# A Nanobody Against the SseB C-Terminal Domain Protein, Round by Round

The target is the enhanced serine sensitivity protein SseB C-terminal domain-containing protein from *Listeria monocytogenes*.

Target sequence: FLEEEMLNIKSGEQLSIGLPENVPRLLENNLITYFEKNQKINSAYLLQILRRQRDKSLLLVVDFNGGEDEFQRMVRELEMSITTEDIFEVISLDTDFSKEITEGKTPIYNKQ

Starting nanobody, numbered straight along the chain: EVQLVESGGGLVQAGGSLRLSCVASGISVGNAILAWYRQPPGNERDWVATIVLDLTFYADSVKGRFTVSRDNAKNTLYLQMNSLEPEDTATYYCWDDTRRIWGQGTLVTVSS

Computed backbone of the complex, before any changes:
């Protein structure tokens, strides 16, 4: 399954955003706990920007079924209720860019 | 308040070049996920390019002809468009992926 680094070469930046190598378990568990409480989240992807800096290199992409104000509230709740120091940005899975970088990757969360 | 203001559009002959600018206020372009979109006359907005940190992503239709970049000192995003074709005619918009804010757009017309 790690084939996205070799097989899903994106036309521009080869292997530039991929699955994270080492995710702190506390961060992953806190994220999943939050996602389970928010009924507007259908799925989420945790990705890593694979470049020289490792500070704030994680990108969270959320398939969110809500309005813009609700999305921004979700982002604030994540910042307040869990440690997000490593997360560079939170974006919605509703653009060509966000769909391209998540294509073929396994989400960290799927709503049951 | 975040604002994005595009400029640099105009009339250009096929095969020509044009550089678009997007001046940002209320954010730092160096820490944002920024994109260019375009809306051809009578059509929907199409993704053109995205920049995140040092990484760039392009739609297949513009690869090798368009270059997205930023100047952090001027807080400005650029789109360098070379080898322009009539189908590149569109209103070009700047987009902040995280804050989900559009600019007002700048019209590019490519004549035969």
């Amino acid at each position: 399954f790690l084939e996205e680094e070799m097989l899903n070469i994106k036309s521009g930046e080869q292997l530039s955003i991929g699955l994270p190598e080492n995710v702190p378990r506390l961060l992953e568990n806190n994220l999943i706990t939050y996602f389970e409480k928010n009924q507007k989240i259908n799925s989420a992807y945790l990705l890593q920007i694979l470049r020289r800096q490792r500070d704030k290199s994680l990108l969270l992409v959320v398939d969110f079924n809500g309005g813009e104000d609700e999305f921004q509230r979700m982002v604030r709740e994540l910042e307040m209720s869990i440690t997000t120091e490593d997360i560079f940005e939170v974006i919605s899975l509703d653009t060509d860019f966000s769909k391209e970088i998540t294509e073929g990757k396994t989400p960290i969360y799927n709503k049951q | 308040e975040v604002q994005l203001v595009e400029s640099g559009g105009g009339l250009v002959q096929a095969g020509g070049s044009l550089r678009l600018s997007c001046v940002a206020s209320g954010i730092s372009v160096g820490n944002a996920i920024l994109a260019w979109y375009r809306q051809p006359p009578g059509n929907e907005r199409d993704w053109v390019a995205t920049i995140v940190l040092d990484l760039t992503f392009y739609a297949d239709s513009v690869k090798g002809r368009f270059t997205v970049s930023r100047d952090n000192a001027k807080n400005t995003l650029y789109l360098q468009m070379n080898s322009l074709e009539p189908e590149d005619t569109a209103t070009y918009y700047c987009w902040d992926d995280t804050r989900r804010i559009w600019g007002q757009g700048t019209l590019v017309t490519v004549s035969s």

Nothing here was measured at the bench: the structures and the binding effects are all computational predictions.

## Round 1: p.Thr56Ser and p.Asp97Glu

We began with two substitutions. Thr56, in CDR2, only grazed the target's Gly12 and Glu13. Asp97, in CDR3, packed against the target's Ile91.

Under p.Thr56Ser with p.Asp97Glu, the interface with the target was predicted to become stronger, and the pair became the incumbent. Ser56 made no lasting contact. Glu97 kept Ile91, added packing on Thr95 and Phe97, and hydrogen-bonded to Thr95. The longer acidic side chain probably helped by reaching more of the target, though the two changes were not separated.

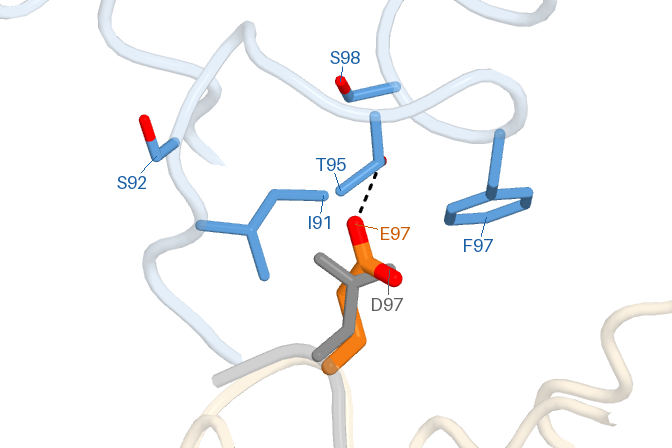
Close-up of p.Asp97Glu, with the old side chain in gray, the new one in orange and the target's Ile91, Thr95 and Phe97 among the residues in blue. Each close-up shows one of several predicted models, with close polar atoms joined by dashes; a bond that most other predictions lack is treated as absent in the text.

## Round 2: p.Ile33Leu and p.Arg100Lys

Ile33, in CDR1, packed on the target's Phe88, Glu89 and Phe97. Arg100, in CDR3, lay against Glu68 and formed salt bridges with both Glu68 and Asp94.

Bottom line on p.Ile33Leu with p.Arg100Lys: much poorer predicted binding, so the incumbent stayed. Leu33 kept Phe97 and picked up Ile91, but lost Phe88 and Glu89. Lys100 held its salt bridge with Asp94 and gained a hydrogen bond to Ser92, while the one with Glu68 disappeared. Lysine keeps the charge, but perhaps could not serve both acids as arginine did.

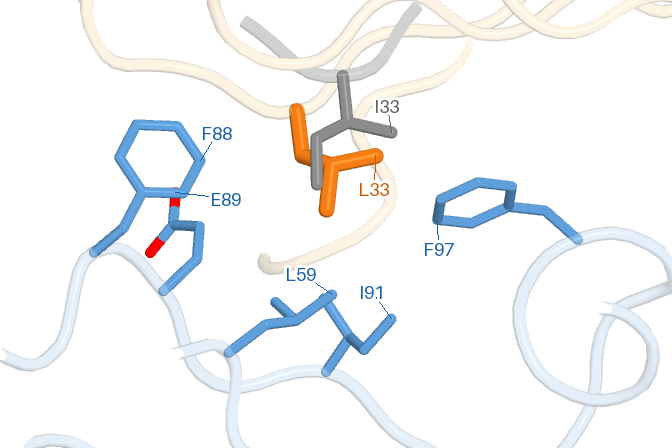
Close-up of p.Ile33Leu, with the target's Phe88, Glu89, Ile91 and Phe97 among the residues drawn.

## Round 3: p.Asp54Glu, p.Arg99Tyr and p.Arg100Asn

Asp54, in CDR2, formed a salt bridge with the target's Arg52. In CDR3, Arg99 brushed Glu89, and Arg100 held its two acids.

Predicted affinity of the binder for the target following p.Asp54Glu, p.Arg99Tyr and p.Arg100Asn, with the incumbent as reference, decreased sharply. The incumbent stood. The model gave no trustworthy placement for the variant, so its new contacts can't be read. Removing the positive charge at 100, opposite two acids, is a likely contributor.

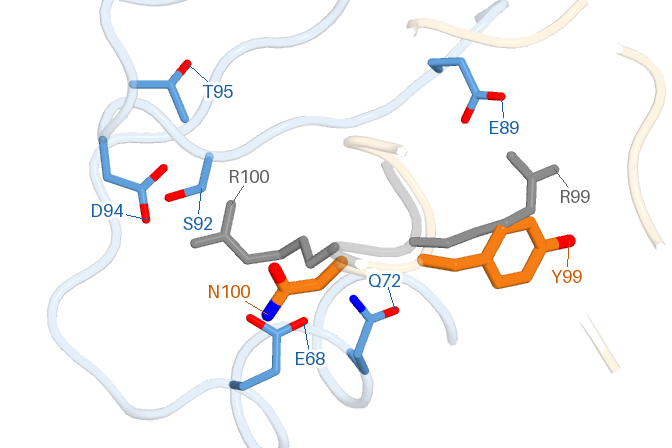
Close-up of p.Arg100Asn and p.Arg99Tyr laid onto the earlier design's pose, with the target's Glu68, Glu89 and Asp94 among the residues drawn.

## Round 4: p.Asp54Ser and p.Arg100Asn

Asparagine came back at 100, this time with serine at 54. The incumbent's residues there still paired with Arg52 on one side and with Glu68 and Asp94 on the other.

Under p.Asp54Ser with p.Arg100Asn, the interface with the target was predicted to become far weaker, and the incumbent was kept. Again the modelled complex was too uncertain to interpret. Both substitutions swapped a charged residue for a neutral one, which would be expected to cost salt bridges at both sites.

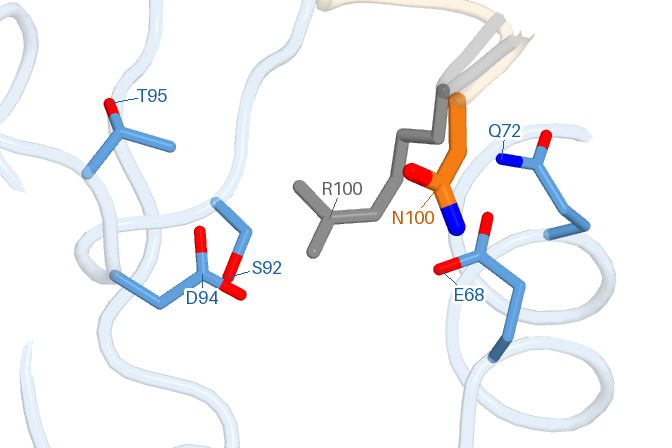
Close-up of p.Arg100Asn laid onto the earlier design's pose, with the target's Glu68, Ser92 and Asp94 among the residues drawn.

## Round 5: p.Thr50Val, p.Leu53Phe and p.Arg100Tyr

Two CDR2 residues changed alongside Arg100. Thr50 packed on the target's Phe97, and Leu53 on Ile49 and Phe88.

Bottom line on p.Thr50Val, p.Leu53Phe and p.Arg100Tyr: far poorer predicted binding, with no change of incumbent. No reliable arrangement emerged, so the three effects can't be pulled apart. Tyrosine is large and aromatic but uncharged, and probably could not replace arginine's salt bridges.

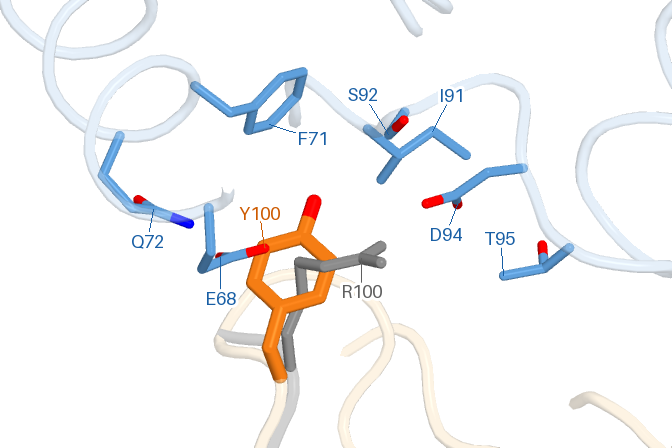
Close-up of p.Arg100Tyr laid onto the earlier design's pose, with the target's Glu68, Phe71 and Asp94 among the residues drawn.

## Round 6: p.Val52Gly and p.Leu53Phe

Phenylalanine returned at 53, now beside a glycine at 52. Val52, also in CDR2, had packed on the target's Phe97.

Predicted affinity of the binder for the target following p.Val52Gly with p.Leu53Phe, with the incumbent as reference, decreased greatly, and the incumbent remained. Gly52 held nothing steadily. Phe53 kept Ile49 and reached Ser57 and Leu59, but lost Phe88. Nearby, Ile33 let go of Phe88 and Glu89. Glycine has no side chain to fill a greasy contact, which may explain part of the loss.

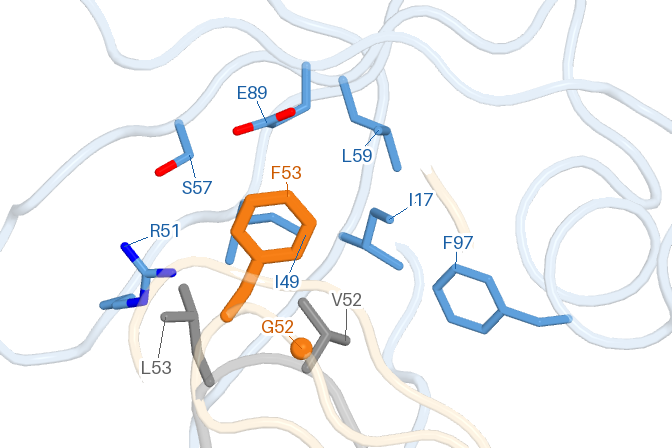
Close-up of p.Leu53Phe and p.Val52Gly, with the target's Ile49, Ser57, Leu59 and Phe97 among the residues drawn.

## Round 7: p.Asn31Gln and p.Arg100Asn

Asn31, in CDR1, skimmed the target's Phe88 and Glu89. Arg100 was again replaced by asparagine.

Under p.Asn31Gln with p.Arg100Asn, the interface with the target was predicted to become much weaker, leaving the incumbent in place. This time the pose was readable. Gln31 skimmed the same two residues, while Asn100 still packed on Glu68 but had lost both salt bridges. The missing charge at 100 is the more visible difference, though the pair was tested together.

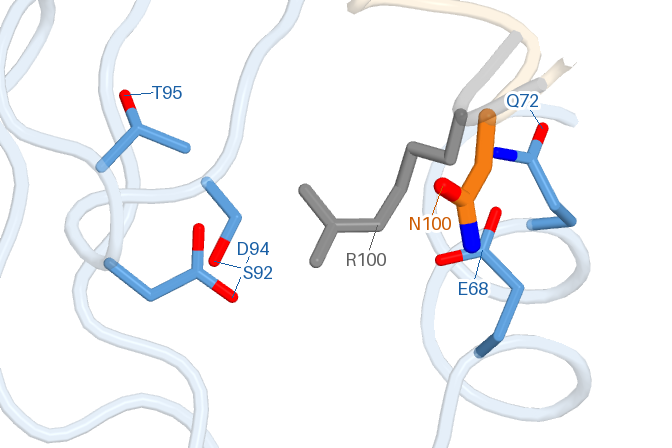
Close-up of p.Arg100Asn, with the target's Glu68, Ser92 and Asp94 among the residues drawn.

## Round 8: p.Ser28Thr, p.Leu53Arg and p.Thr98Val

Ser28, in CDR1, had no steady contact. Leu53 packed on the target's Ile49 and Phe88. Thr98, in CDR3, packed on Glu89 and hydrogen-bonded to it.

Bottom line on p.Ser28Thr, p.Leu53Arg and p.Thr98Val: improved predicted binding, and a new incumbent carrying all three. Thr28 still touched nothing steadily. Arg53 kept both packing partners and hydrogen-bonded to the backbone of Lys56. Val98 gave up its hydrogen bond but stayed packed on Glu89. Arginine's added polar contact is one plausible source of the gain.

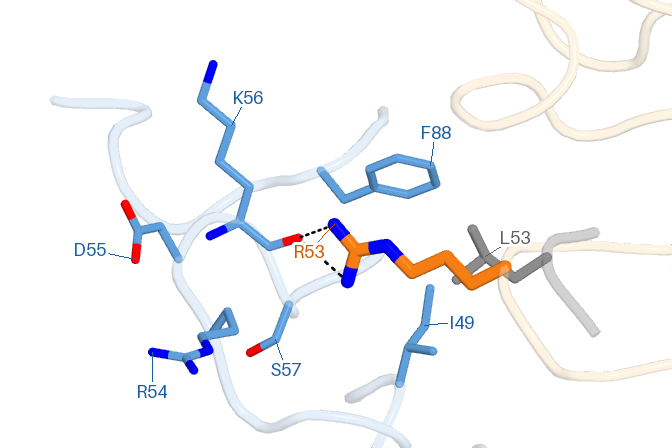
Close-up of p.Leu53Arg, with the target's Ile49, Lys56 and Phe88 among the residues drawn.

## Round 9: p.Trp95Ile and p.Arg100Tyr

Trp95, in CDR3, only grazed the target's Thr95. Arg100 still bridged Glu68 and Asp94.

Predicted affinity of the binder for the target following p.Trp95Ile with p.Arg100Tyr, with the incumbent as reference, decreased by a wide margin. The incumbent held. The model did not settle on a believable pose. Loss of the positive charge beside two acids again fits the result, but the part played by Trp95 is unknown.

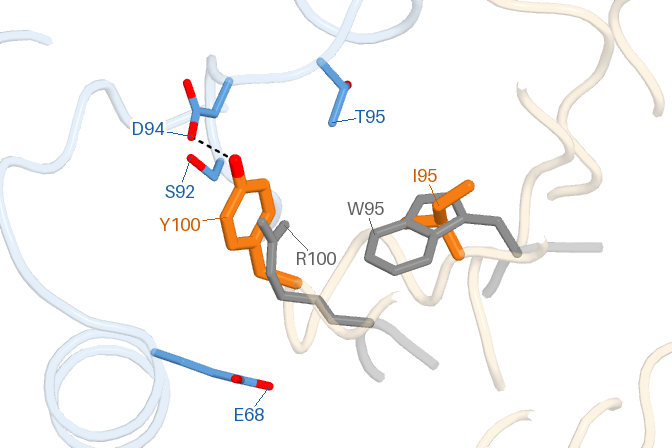
Close-up of p.Arg100Tyr and p.Trp95Ile, with the target's Glu68, Asp94 and Thr95 among the residues drawn.

## Round 10: p.Thr50Tyr, p.Ser56Arg and p.Glu97Asp

Thr50 packed on the target's Phe97, and Ser56 had no steady partner. Glu97 packed on Ile91 and Thr95, with a hydrogen bond to Thr95.

Under p.Thr50Tyr, p.Ser56Arg and p.Glu97Asp, the interface with the target was predicted to become far weaker, so the incumbent carried on. With no dependable pose, blame can't be assigned. A bulky tyrosine at 50 and a shorter acid at 97 are both reasonable suspects.

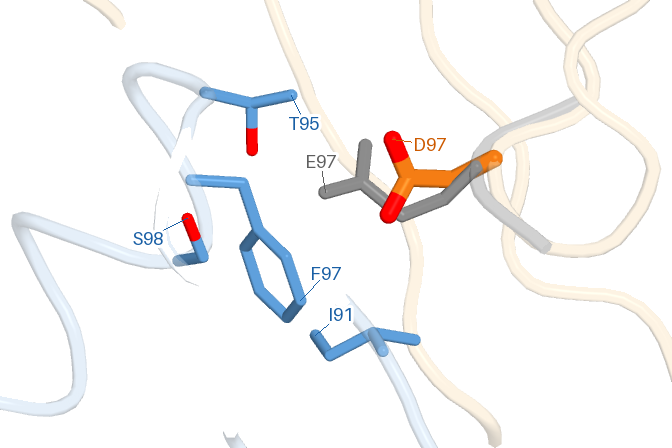
Close-up of p.Glu97Asp laid onto the earlier design's pose, with the target's Ile91, Thr95 and Phe97 among the residues drawn.

## Round 11: p.Asp54Ile and p.Val98Glu

In the incumbent, Asp54 now formed its salt bridge with the target's Arg51. Val98 packed on Glu89.

Bottom line on p.Asp54Ile with p.Val98Glu: poorer predicted binding, and no change of incumbent. Ile54 packed on Leu50 but had no salt bridge. Glu98 sat close to Glu89, like charge near like charge, although it also packed on Ile91, and the binder's Arg53 gained a salt bridge with Glu89. Lost attraction at 54 and repulsion at 98 could both have contributed.

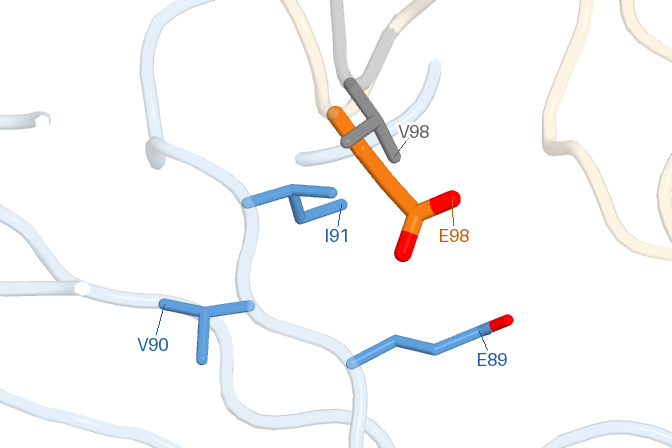
Close-up of p.Val98Glu, with the target's Glu89, Val90 and Ile91 drawn.

## Round 12: p.Ile33Leu and p.Trp95Val

Leucine was back at 33, where Ile33 packed on the target's Phe88, Glu89 and Phe97. Trp95 grazed Thr95.

Predicted affinity of the binder for the target following p.Ile33Leu with p.Trp95Val, with the incumbent as reference, decreased heavily, and the incumbent stayed. Leu33 again exchanged Phe88 and Glu89 for Ile91, while Val95 touched nothing steadily. Glu97 also lost its packing on Ile91 and Thr95. Even a greasy residue of the same size seemed a poor stand-in for Ile33, though Trp95 changed too.

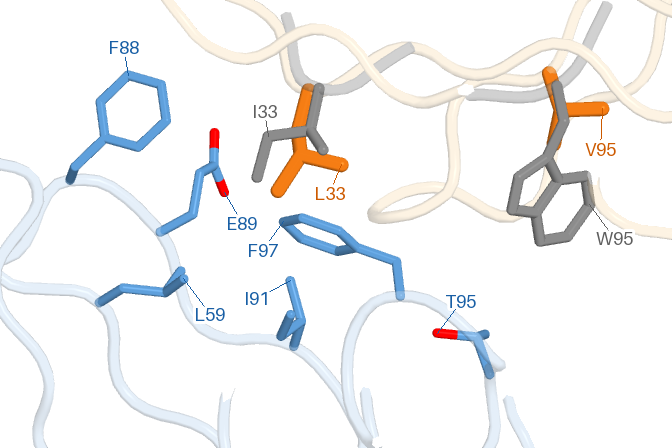
Close-up of p.Ile33Leu and p.Trp95Val, with the target's Phe88, Glu89, Ile91 and Phe97 among the residues drawn.

## Round 13: p.Asn31Phe and p.Arg53Thr

Asn31 skimmed the target's Phe88. Arg53 packed on Ile49 and Phe88 and hydrogen-bonded to the backbone of Lys56.

Under p.Asn31Phe with p.Arg53Thr, the interface with the target was predicted to become stronger, and both substitutions joined the incumbent. The whole pose shifted. Phe31 only grazed Arg51 and Glu89, and Thr53 kept just Ile49, while Arg100 added packing on Phe71. The direct contacts don't explain the gain; the shift may matter more.

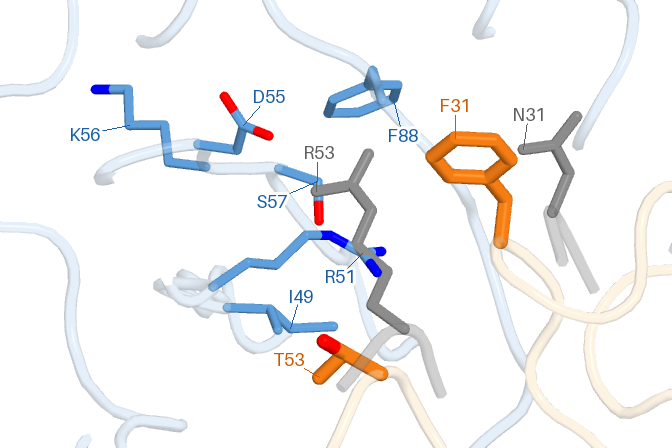
Close-up of p.Arg53Thr and p.Asn31Phe, with the target's Ile49, Arg51, Lys56 and Phe88 among the residues drawn.

## Round 14: p.Thr50Met, p.Leu55Phe and p.Val98Leu

Thr50 packed on the target's Phe97, and Leu55, in CDR2, on Ser16 and Ile17. Val98 now packed on Glu89 and Ile91.

Bottom line on p.Thr50Met, p.Leu55Phe and p.Val98Leu: much poorer predicted binding, with the incumbent unchanged. The modelled pose was not reliable enough to show where things failed. All three replacements were larger, so crowding is a fair guess.

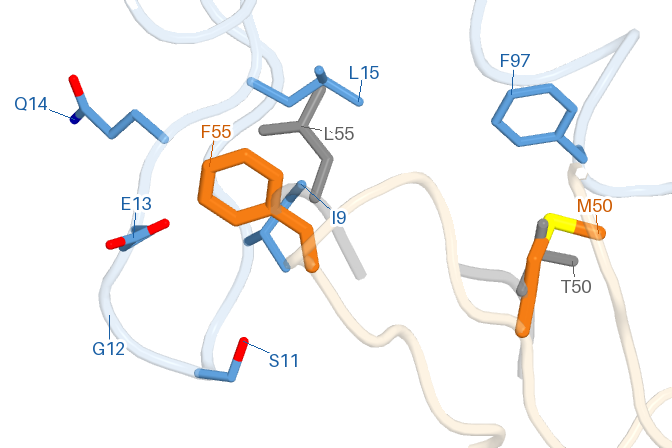
Close-up of p.Leu55Phe and p.Thr50Met, with the target's Gln14, Leu15 and Phe97 among the residues drawn.

## Round 15: p.Phe31Leu, p.Ile33Ala and p.Glu97Ser

Phe31 grazed the target's Arg51 and Glu89. Ile33 packed on Leu59 and Phe97. Glu97 packed on Ile91, Thr95 and Phe97 and hydrogen-bonded to Thr95.

Predicted affinity of the binder for the target following p.Phe31Leu, p.Ile33Ala and p.Glu97Ser, with the incumbent as reference, decreased drastically, and the incumbent was retained. No firm pose came back. Alanine and serine are both smaller than what they replaced, so lost packing is the likely theme.

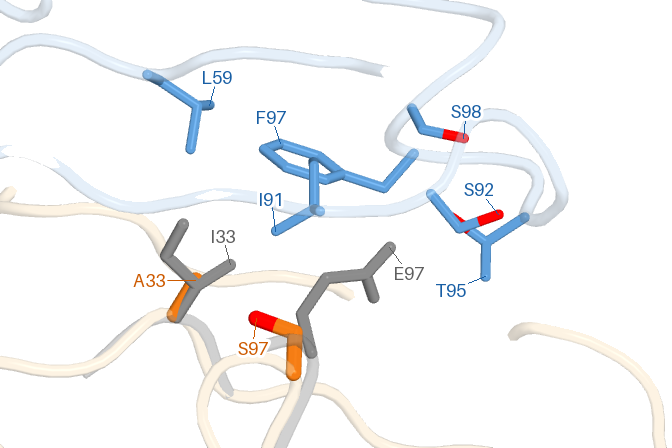
Close-up of p.Glu97Ser and p.Ile33Ala laid onto the earlier design's pose, with the target's Leu59, Ile91, Thr95 and Phe97 among the residues drawn.

## Round 16: p.Thr53Asp and p.Val98Thr

Thr53 packed on the target's Ile49, and Val98 on Glu89 and Ile91.

Under p.Thr53Asp with p.Val98Thr, the interface with the target was predicted to become weaker, and the incumbent held its place. Asp53 gained a salt bridge with Arg51 but left Ile49. Thr98 kept Ile91 and lost Glu89. The new salt bridge evidently did not pay for the pair, perhaps because greasy packing was given up.

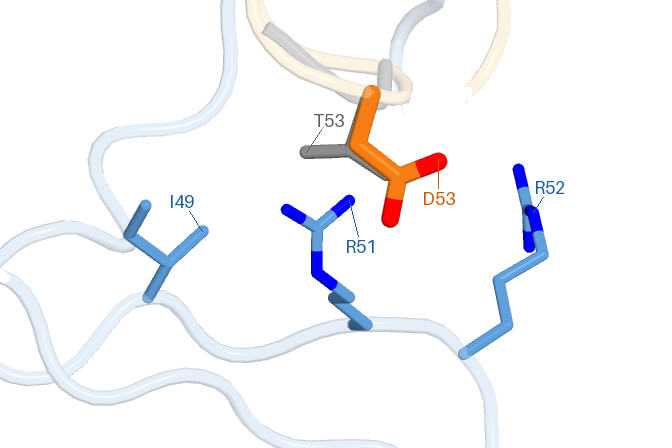
Close-up of p.Thr53Asp, with the target's Ile49, Arg51 and Arg52 drawn.

## Round 17: p.Gly30Leu and p.Thr53Ala

Gly30, in CDR1, grazed the target's Arg51. Thr53 packed on Ile49.

Bottom line on p.Gly30Leu with p.Thr53Ala: predicted binding essentially unaffected, so the incumbent was not replaced. Leu30 still only grazed Arg51, and Ala53 lightly touched Ser16, Ile49, Leu50 and Arg51. Neither residue had much to lose, which would fit an even result.

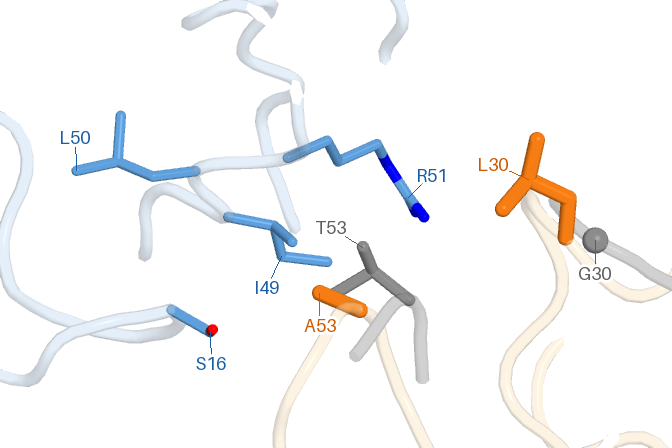
Close-up of p.Thr53Ala and p.Gly30Leu, with the target's Ser16, Ile49, Leu50 and Arg51 drawn.

## Round 18: p.Leu55Ser and p.Arg100Lys

Leu55 packed on the target's Ser16 and Ile17. Arg100 packed on Glu68 and Phe71, with salt bridges to Glu68 and Asp94.

Predicted affinity of the binder for the target following p.Leu55Ser with p.Arg100Lys, with the incumbent as reference, decreased, and the incumbent stayed. Ser55 traded its packing for hydrogen bonds to Ser16 and to the backbone of Gln14 and Ser16. Lys100 kept the salt bridge with Glu68 and bonded to Ser92, but lost the one with Asp94. As in round 2, lysine held just one of the two acids.

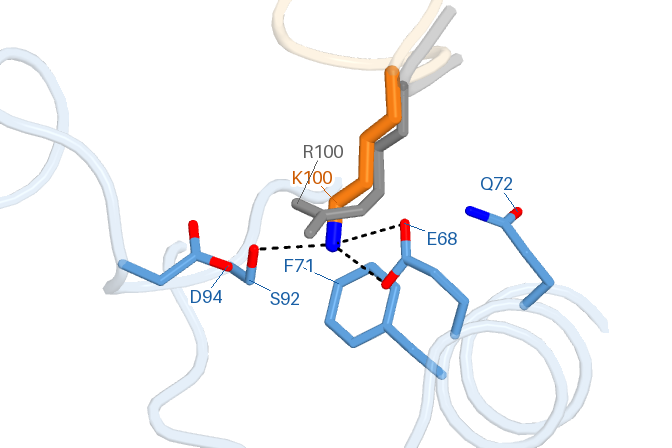
Close-up of p.Arg100Lys, with the target's Glu68, Phe71, Ser92 and Asp94 among the residues drawn.

## Round 19: p.Ile33Phe and p.Arg100Lys

Ile33 packed on the target's Leu59 and Phe97, and Arg100 held the contacts just described.

Under p.Ile33Phe with p.Arg100Lys, the interface with the target was predicted to become far weaker, and the incumbent survived. The variant had no convincing pose. Phenylalanine may have been too large for Ile33's place, but the lysine prevents a clean verdict.

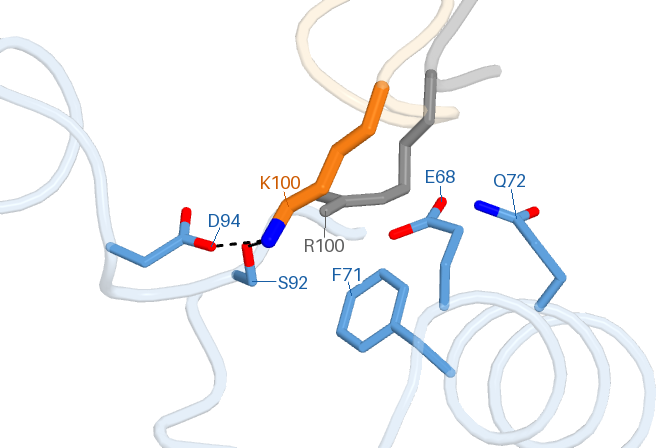
Close-up of p.Arg100Lys, with the target's Glu68, Phe71, Ser92 and Asp94 among the residues drawn.

## The final design

The best design was the incumbent set in round 13. It carried Thr28, Phe31, Thr53, Ser56, Glu97 and Val98, and was predicted to bind far better than the start.

Final nanobody: EVQLVESGGGLVQAGGSLRLSCVASGITVGFAILAWYRQPPGNERDWVATIVTDLSFYADSVKGRFTVSRDNAKNTLYLQMNSLEPEDTATYYCWDEVRRIWGQGTLVTVSS

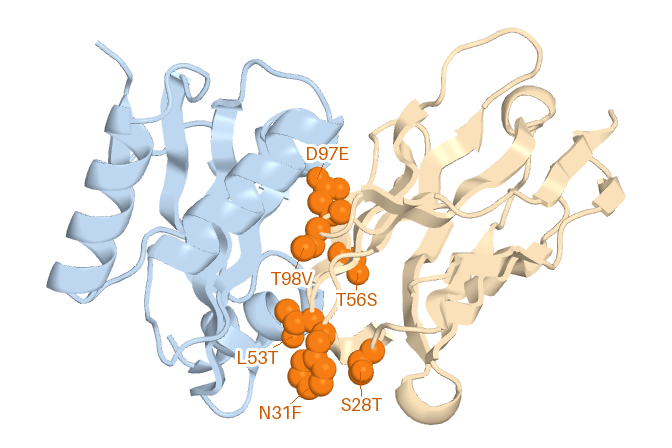
The whole final complex, with the target in pale blue, the binder in pale orange and the side chains that differ from the start as orange spheres.

## What this target wants from a binder

The predictions favor a positive charge at 100, facing the target's Glu68 and Asp94. Arginine engaged both; every set that replaced it with lysine, asparagine or tyrosine ranked lower, though it was never changed alone. At 97 they favor glutamate, which packs and hydrogen-bonds at Thr95; sets with the shorter aspartate or serine fell behind.

Around the target's Phe97, they favor keeping Ile33, Thr50 and Val52. Leucine, alanine and phenylalanine at 33, valine, tyrosine and methionine at 50, and glycine at 52 all appeared in losing sets. Trp47 and Phe57 also pack there but were never tested. Leu55 suits the greasy spot by Ile17 better than serine or phenylalanine did, again in mixed sets.

At 98, a modest greasy valine looks best. Glutamate risks repulsion from Glu89, and the sets with threonine or leucine also lost ground. At 54, aspartate pairs with the target's arginines, and none of the sets with glutamate, serine or isoleucine held up.

Position 53 looks more forgiving: arginine and then threonine arrived in improving sets, and alanine in an even one, while sets with phenylalanine or aspartate did worse. The clearest things to avoid are losing the charge at 100, shortening 97, and placing an acid beside Glu89.